# Changing a nanobody against xanthine phosphoribosyltransferase

Our target, xanthine phosphoribosyltransferase from Brevibacillus brevis, had this sequence: MKELQERIVQDGKVLSASVLKVDAFLNHQVDPQLTMKIGQRFAELFAGENITKVVTIEASGIHFAMATSFALGVPFIYAKKKKAVTLTEEVYSAPVHSFTRQETYQISVSRQYLSKEDRVLIVDDFLATGAALVGLTNIVKDAGAHLVGVGAVIEKSFQEGRGLLEQAGVRIESLARIESMSPEGIHFIEEEPARV

Our starting binder was this nanobody: QVQLQESGGGLVQPGGSLRLSCAASGDFSRVYEVGWYRQAPGHQRELVAVKILGYSPYYTESVKGRFTISRDNARKMVYLQMNSLKPEDTAVYYCNARPLFTPDRDPSAYRYWGQGTQVTVSS

The predicted pose of the binder on its target:
Amino acid sequence: MKELQERIVQDGKVLSASVLKVDAFLNHQVDPQLTMKIGQRFAELFAGENITKVVTIEASGIHFAMATSFALGVPFIYAKKKKAVTLTEEVYSAPVHSFTRQETYQISVSRQYLSKEDRVLIVDDFLATGAALVGLTNIVKDAGAHLVGVGAVIEKSFQEGRGLLEQAGVRIESLARIESMSPEGIHFIEEEPARV
Amino acid sequence: QVQLQESGGGLVQPGGSLRLSCAASGDFSRVYEVGWYRQAPGHQRELVAVKILGYSPYYTESVKGRFTISRDNARKMVYLQMNSLKPEDTAVYYCNARPLFTPDRDPSAYRYWGQGTQVTVSS
Repeated sequence: MKELQERIVQDGKVLSASVLKVDAFLNHQVDPQLTMKIGQRFAELFAGENITKVVTIEASGIHFAMATSFALGVPFIYAKKKKAVTLTEEVYSAPVHSFTRQETYQISVSRQYLSKEDRVLIVDDFLATGAALVGLTNIVKDAGAHLVGVGAVIEKSFQEGRGLLEQAGVRIESLARIESMSPEGIHFIEEEPARV
Repeated sequence: QVQLQESGGGLVQPGGSLRLSCAASGDFSRVYEVGWYRQAPGHQRELVAVKILGYSPYYTESVKGRFTISRDNARKMVYLQMNSLKPEDTAVYYCNARPLFTPDRDPSAYRYWGQGTQVTVSS
């Protein structure tokens, strides 16, 4: 998605070879026009897949899931982050490792809102290590639902996340794929056009 | 496909220790997540500990500092070291494994359970 790549170059801040700050327009101060275009782009990429539900994780994925689900005409849900699993609620759960917190935590979705009848698109802001996205794919499979694929707004293609999801046979559509970055510039991976 | 068999349960006094073992057969190299769950009579099965390959484990609050999950890929083993055991730890303990998802895999075959081992903590 060219507009997204241009916005990352213009308003993004590269803090290191592995840290991109996009809080000015994407995941803290949110540009709603760009966000709705992102949702429309995911809806186009996954057109004809009969998606029934969009799934994400709180908090930074929620507005992209909202925009995507609006364009598809389906509901979205989000997994909640928990430090402990309680016995009082029936949920699907998966562990996720946080590299920034150096801890493993649980994510969960109520069983009421995800079932074997669902055809699911997972949407998130970043594909980096893939820990959260693998956790979400595990939740979708625990529910017996069909996983259509994963939509990532930004992919750090130099990290292991794409490889993990590809090993799992998951379809991945990333709107901005970063091959490398430094304070001097960002190098994007260009996707080949669909065969005509 | 992975088959799991637990062992090492038994009767122990409060404050004692047990080591649960879970022997895996089949393709353990593709297993991403391993865990221990427990179920006391009249209760739902609860998560005790889970380990993602290559990462630090998660423990439920009631067992932190007392229990240790570990994984030996060469031996195809999952362990739960249980120290400072309490009567509240009395349950059937189940080993669990989850490989990375594949699109062609039967949903019932992507998450594997052992048959359970009884742990009883009483004086």

The site had two parts. The nanobody's CDR2 lay against target strands carrying Pro95 to His97 and Thr104 to Gln106. Its CDR3 reached across helical residues, including Asn138, Lys141, Asp142 and Leu164.

Nothing was measured in a lab: every structure and every effect was computed. Residues are numbered sequentially along each chain, without an antibody scheme. Each mutant was built on, and compared with, the best design so far, which I'll call the reference.

## Ser56→Ala and Arg98→Tyr

Let's begin with a pair. The binder's Ser56, in CDR2, made a backbone hydrogen bond to target Thr104. Arg98, in CDR3, formed a salt bridge with target Asp142, rested on Asn138 and hydrogen-bonded to the Ser93 backbone.

This mutant was predicted to bind worse. It had no reliable placement on the target, and either change could have been responsible.

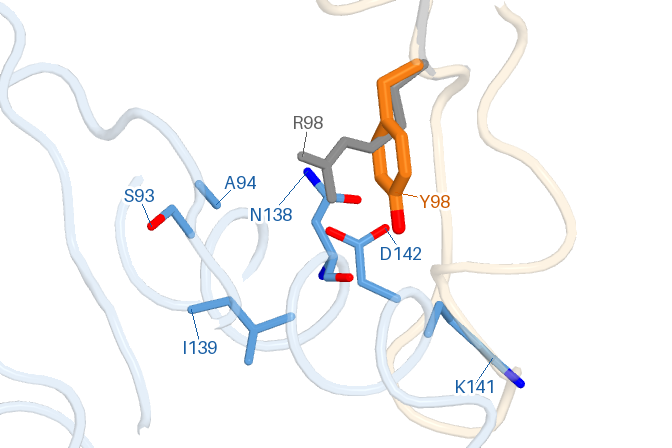
Arg98→Tyr laid onto the earlier pose near Ser93, Asn138 and Asp142, with the old side chain gray, the new one orange and target residues blue. Throughout, dashed lines are the polar contacts of just the one model drawn; the text counts only contacts that most of the models share.

## Arg98→Tyr

Here Ser56 stayed, and only the arginine paired with target Asp142 became tyrosine.

Against the reference, predicted binding was weaker, and the pose was again uncertain. With the rest of the loop unchanged, a rigid, neutral ring apparently could not make up for the lost salt bridge.

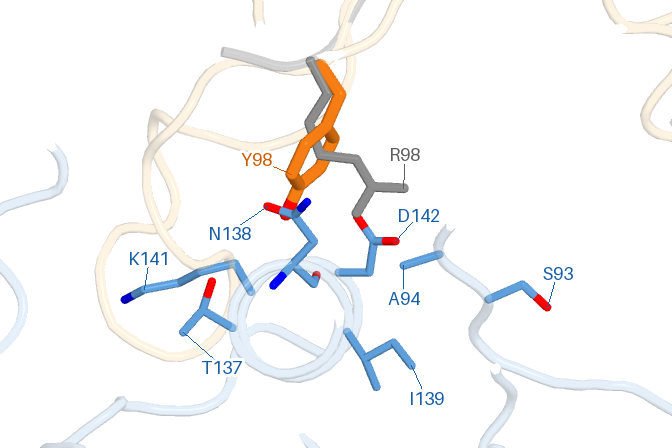
Arg98→Tyr laid onto the earlier pose near target Ser93, Asn138, Lys141 and Asp142.

## Phe101→Gly

Further along CDR3, Phe101 lay against target Lys141, Ala168 and Val170. Glycine removed its side chain entirely.

The computed consequence was that binding worsened. No dependable pose emerged, perhaps because the loop gave up nonpolar contact and, with this change alone, gained nothing in return.

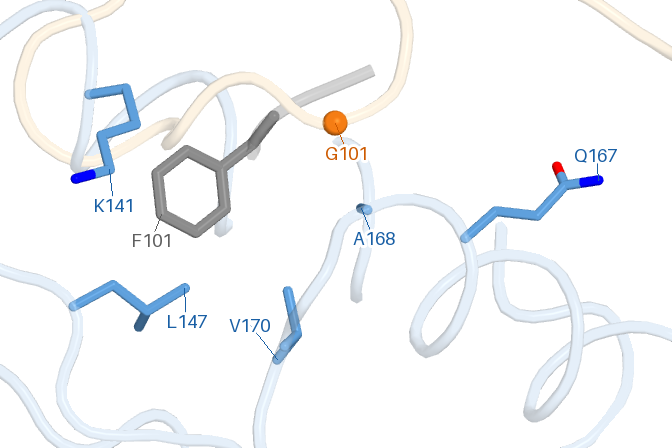
Phe101→Gly laid onto the earlier pose beside target Lys141, Ala168 and Val170.

## Phe101→Thr

What about threonine, small and partly polar, in place of that ring on target Lys141, Ala168 and Val170?

Predicted engagement was reduced relative to the reference, with no settled pose. Threonine was probably too short to cover the same surface in this version of the loop.

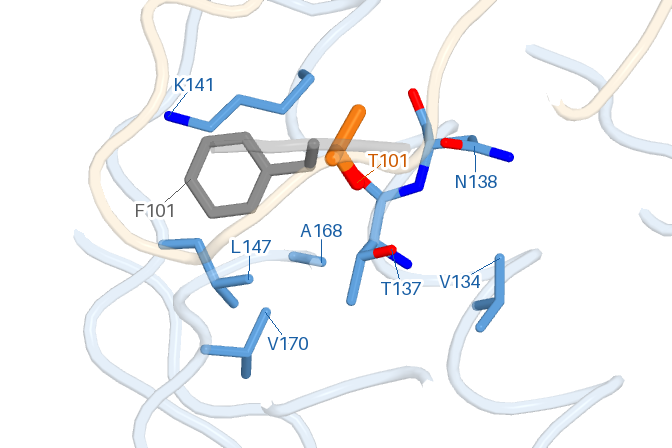
Phe101→Thr laid onto the earlier pose beside target Lys141, Ala168 and Val170.

## Tyr32→Arg

Over in CDR1, Tyr32 rested on the target's helical Val134. This mutant put a charged arginine there.

With that change, recognition was expected to deteriorate. The nanobody could not be placed with confidence, and I would infer that the greasy valine was better served by an aromatic ring.

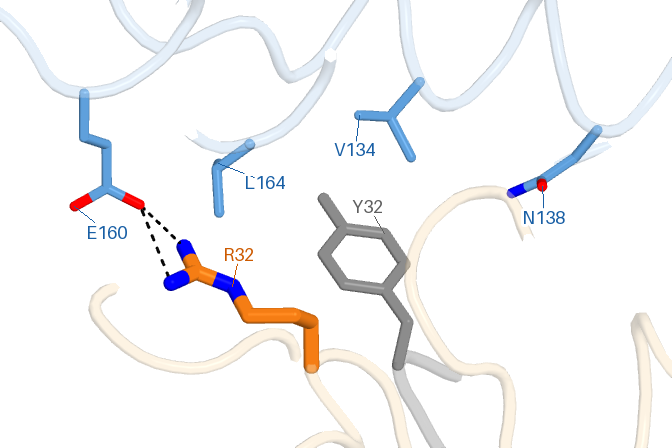
Tyr32→Arg near target Val134, Asn138, Glu160 and Leu164.

## Pro103→Gln

The binder's Pro103, in CDR3, touched Gly169 in a target loop. Glutamine offered a more flexible, polar alternative.

For this mutant, predicted binding was about the same, so the reference stayed. Gln103 made no lasting target contact, which suggested that the proline's touch on Gly169 had counted for little.

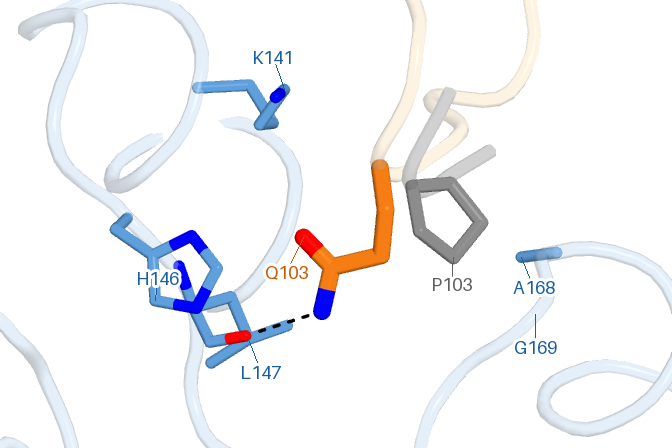
Pro103→Gln near target Lys141, Ala168 and Gly169.

## Gly54→Asp

Gly54 sat in CDR2 without any consistent target contact. Aspartate added a side chain and a negative charge.

Compared with the reference, predicted binding was far stronger, and this mutant became the new reference. Yet Asp54 had no consistent contact either, so the contacts did not explain the gain. It may have favored a useful shape of CDR2, but that is a guess.

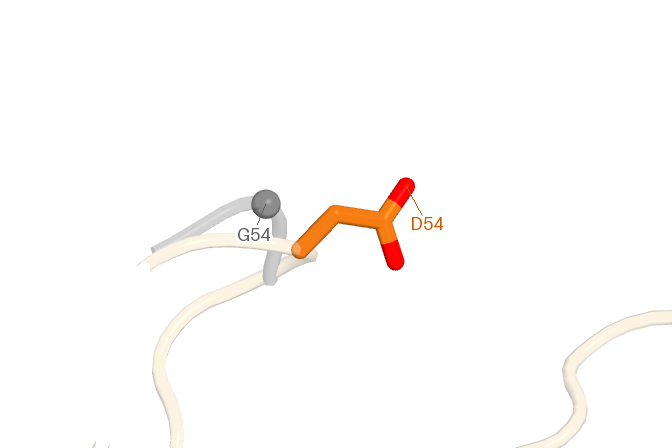
Gly54→Asp, with no target residue close enough to be drawn.

## Val50→Tyr and Tyr58→Ser

With Asp54 in place, two CDR2 positions changed together. Val50 sat against target Pro95. Tyr58 covered target Lys83, Thr104 and Gln106 and hydrogen-bonded to the Lys83 backbone.

Here, predicted binding worsened sharply, and no trustworthy pose remained. Tyrosine might have crowded Pro95, or serine might have left the strand uncovered; the pair could not tell us which.

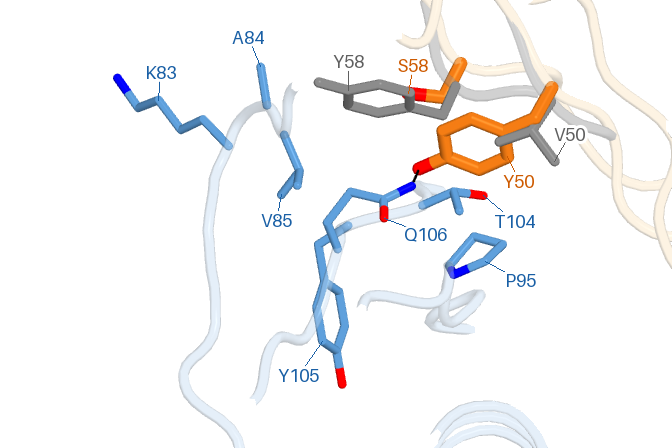
Val50→Tyr and Tyr58→Ser near target Lys83, Pro95, Thr104 and Gln106.

## Arg98→Tyr with Asp54 present

In the new reference, the binder's Arg98 still touched target Asn138 and paired with Asp142. Tyrosine was tried in this setting.

Computed engagement fell far below the reference, without a convincing pose. Asp54 evidently did not compensate for this change in CDR3.

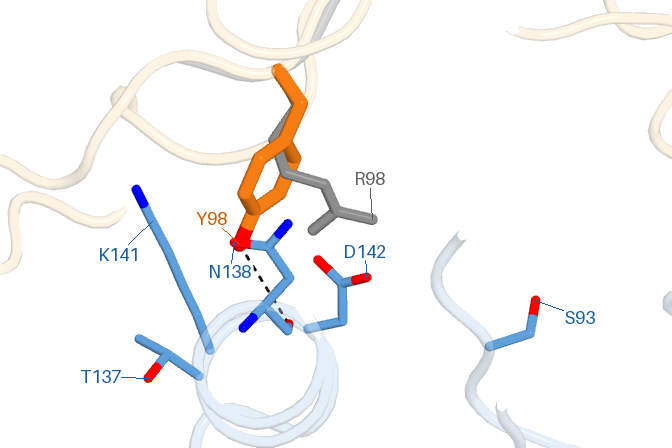
Arg98→Tyr near target Asn138, Lys141 and Asp142.

## Phe101→Gly with Asp54 present

The binder's Phe101 now leaned only on target Lys141. Once more, glycine took the ring away.

Recognition was predicted to deteriorate greatly, and the placement became uncertain. While Arg98 remained, the ring seemed to be needed, perhaps to brace the loop against the lysine's long hydrocarbon stem.

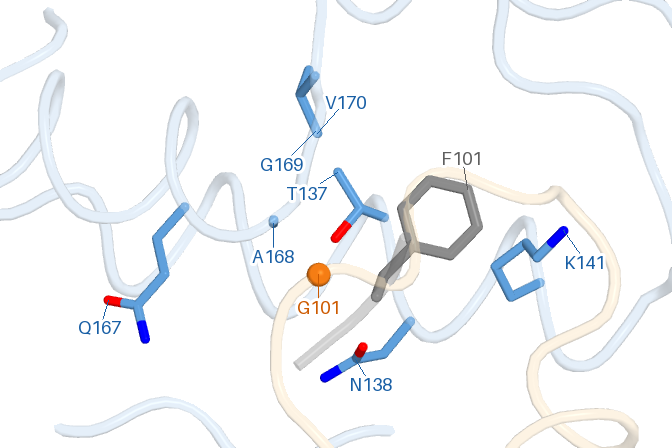
Phe101→Gly laid onto the earlier pose near target Lys141, Ala168 and Val170.

## Thr102→Arg

Next door in CDR3, Thr102 only grazed target Gln167. Arginine brought much more length and a positive charge.

This mutant was modelled to bind far worse, with no clear pose. Losing so faint a contact hardly explained that. Possibly arginine was too bulky for the loop, or its charge was unwelcome near target Lys141.

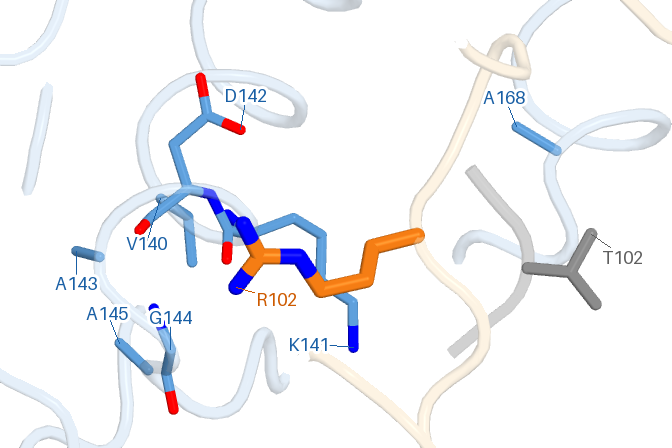
Thr102→Arg laid onto the earlier pose near target Lys141, Asp142 and Ala168.

## Tyr58→Asp

Back in CDR2, Tyr58 spanned target Lys83, Thr104 and Gln106 and bonded to the Lys83 backbone. Aspartate put a short, negative side chain near that lysine.

Set against the reference, predicted binding was far weaker, and no reliable pose was found. Any attraction to the lysine apparently could not replace the ring's reach and broad surface.

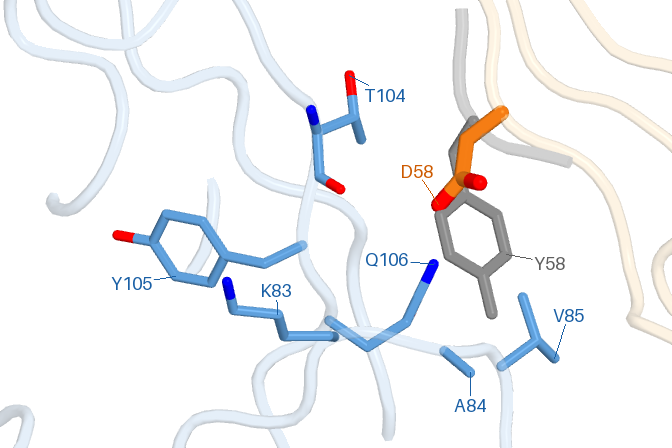
Tyr58→Asp near target Lys83, Thr104 and Gln106.

## Arg98→Tyr and Phe101→Gly

This mutant combined two CDR3 changes we have already seen. Arg98 had been touching target Asn138 and pairing with Asp142, while Phe101 lay on Lys141.

Together, their predicted consequence was that binding improved. Both were carried forward with Asp54 as the new reference.

Tyr98 lay against target Asn138, Lys141 and Asp142, hydrogen-bonding to Asp142 and to the Asn138 backbone. Gly101 used its own backbone to bond to Lys141. Elsewhere in the loop, Thr102 gained a hydrogen bond to the target's Ala168 backbone, Pro103 met Lys141 and Arg105 met Gly169, while Tyr110 lost touch with Lys141.

Each change alone had been far worse on the same reference, so the credit belonged to the pair. My reading is that removing one ring made room for the other, and that flexible glycine let the loop resettle around the lysine.

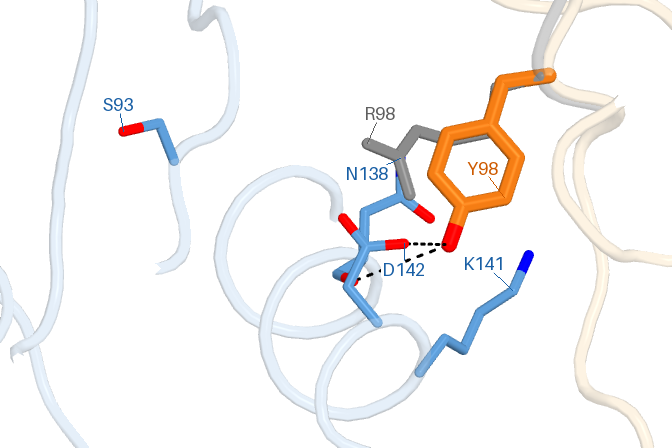
Arg98→Tyr near target Ser93, Asn138, Lys141 and Asp142.

## Tyr55→His and Pro103→Val

In that reference, CDR2's Tyr55 nestled against target His97 and Phe99, and CDR3's Pro103 rested on Lys141. They became histidine and valine.

Predicted engagement was greatly reduced, with no secure placement. The smaller ring may have covered less surface, or the rearranged loop may now have depended on proline's stiffness. We could not separate the two.

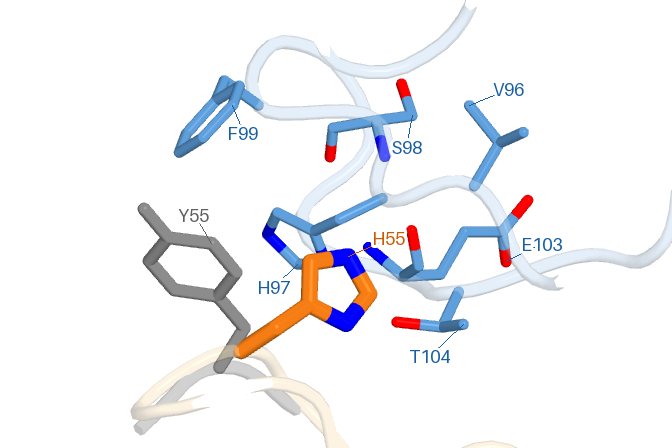
Tyr55→His laid onto the earlier pose near target His97, Phe99 and Thr104.

## Tyr55→Phe

This change kept the binder's ring beside target His97 and Phe99, removing only its hydroxyl.

Recognition was expected to deteriorate severely, and the pose became unreliable. Tyr55 had shown no hydrogen bond to the target, so the contacts left this unexplained. The hydroxyl may have helped orient the ring or shape CDR2.

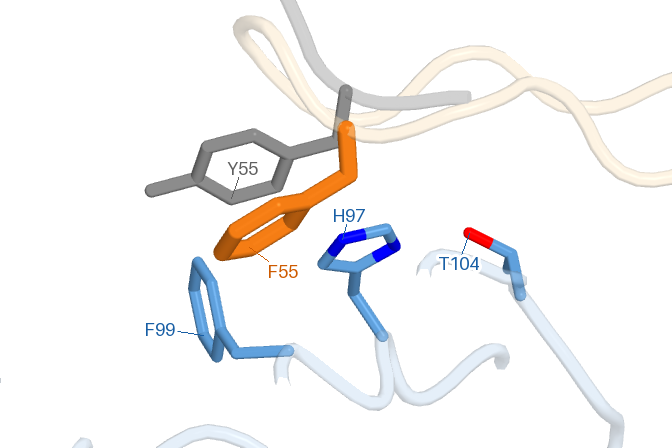
Tyr55→Phe laid onto the earlier pose near target His97, Phe99 and Thr104.

## Tyr58→Gln

The binder's Tyr58 still covered target Lys83, Thr104 and Gln106, though now without its hydrogen bond. Glutamine offered a neutral, polar side chain longer than aspartate.

For this mutant, predicted binding was far worse, and no firm pose emerged. Serine, aspartate and glutamine all lacked a broad, flat face, which was plausibly what this patch required.

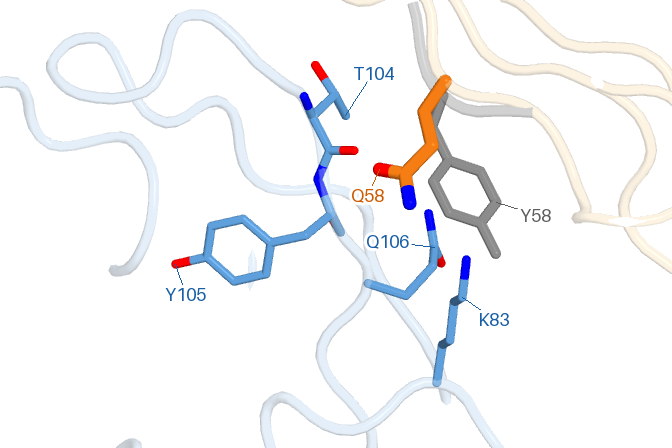
Tyr58→Gln laid onto the earlier pose near target Lys83, Thr104 and Gln106.

## Ala109→Glu

Ala109, in CDR3, made a backbone hydrogen bond to target Lys141. Glutamate placed an opposite charge near that lysine.

Relative to the reference, computed binding was far weaker, with the placement in doubt. Lys141 was already surrounded by binder backbone and side chains, so a larger, charged group may have disrupted that fit.

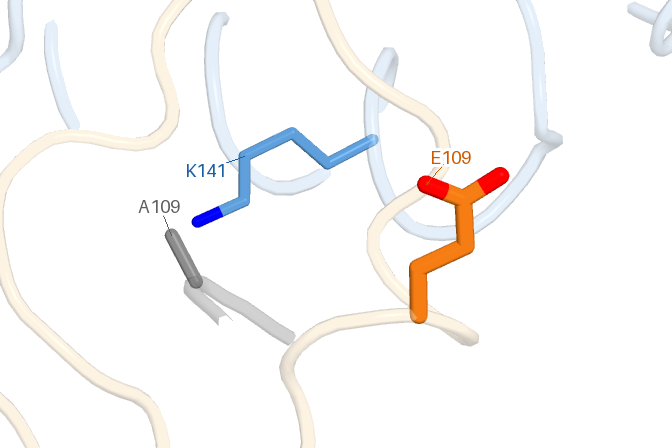
Ala109→Glu laid onto the earlier pose beside target Lys141.

## Gly54→Asp, Arg98→Tyr and Phe101→Gly

The best design overall carried these three changes. It had a confidently modelled interface and was predicted to bind far better than the starting nanobody.

Its sequence was: QVQLQESGGGLVQPGGSLRLSCAASGDFSRVYEVGWYRQAPGHQRELVAVKILDYSPYYTESVKGRFTISRDNARKMVYLQMNSLKPEDTAVYYCNAYPLGTPDRDPSAYRYWGQGTQVTVSS

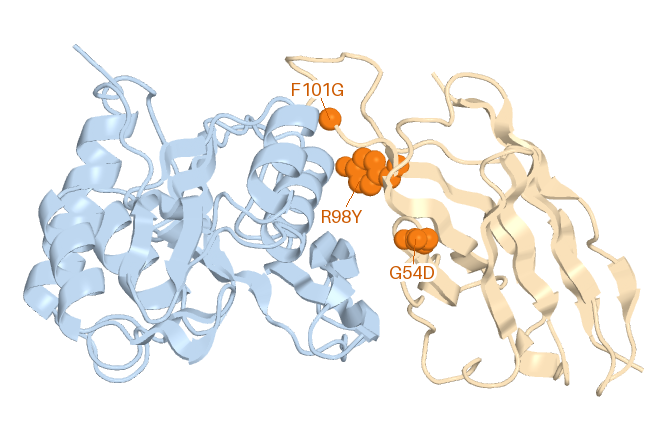
The whole final complex, with the target pale blue, the binder pale orange and side chains that differ from the start as orange spheres.

So what did this target want? On its strand side, the predictions favored binder tyrosines: Tyr55 against His97 and Phe99, and Tyr58 across Lys83, Thr104 and Gln106. Nonpolar Val50 and Ile52 covered target Pro95, and Ser56 made a backbone bond to Thr104. Aspartate was strongly favored over glycine at binder position 54, despite making no steady contact.

On the helical side, the binder's Tyr32 and Leu100 covered target Val134 and Leu164, while Tyr98 and Arg111 engaged Asp142. Target Lys141 took hydrogen bonds from the binder's backbone at Pro99, Gly101 and Ala109, and Thr102 bonded to target Ala168. The predictions favored a snug CDR3 here, with an aromatic ring at 98 and glycine at 101.

They argued against replacing the tyrosines at 32, 55 or 58, against long charged side chains at 102 or 109, and against introducing either Tyr98 or Gly101 without the other.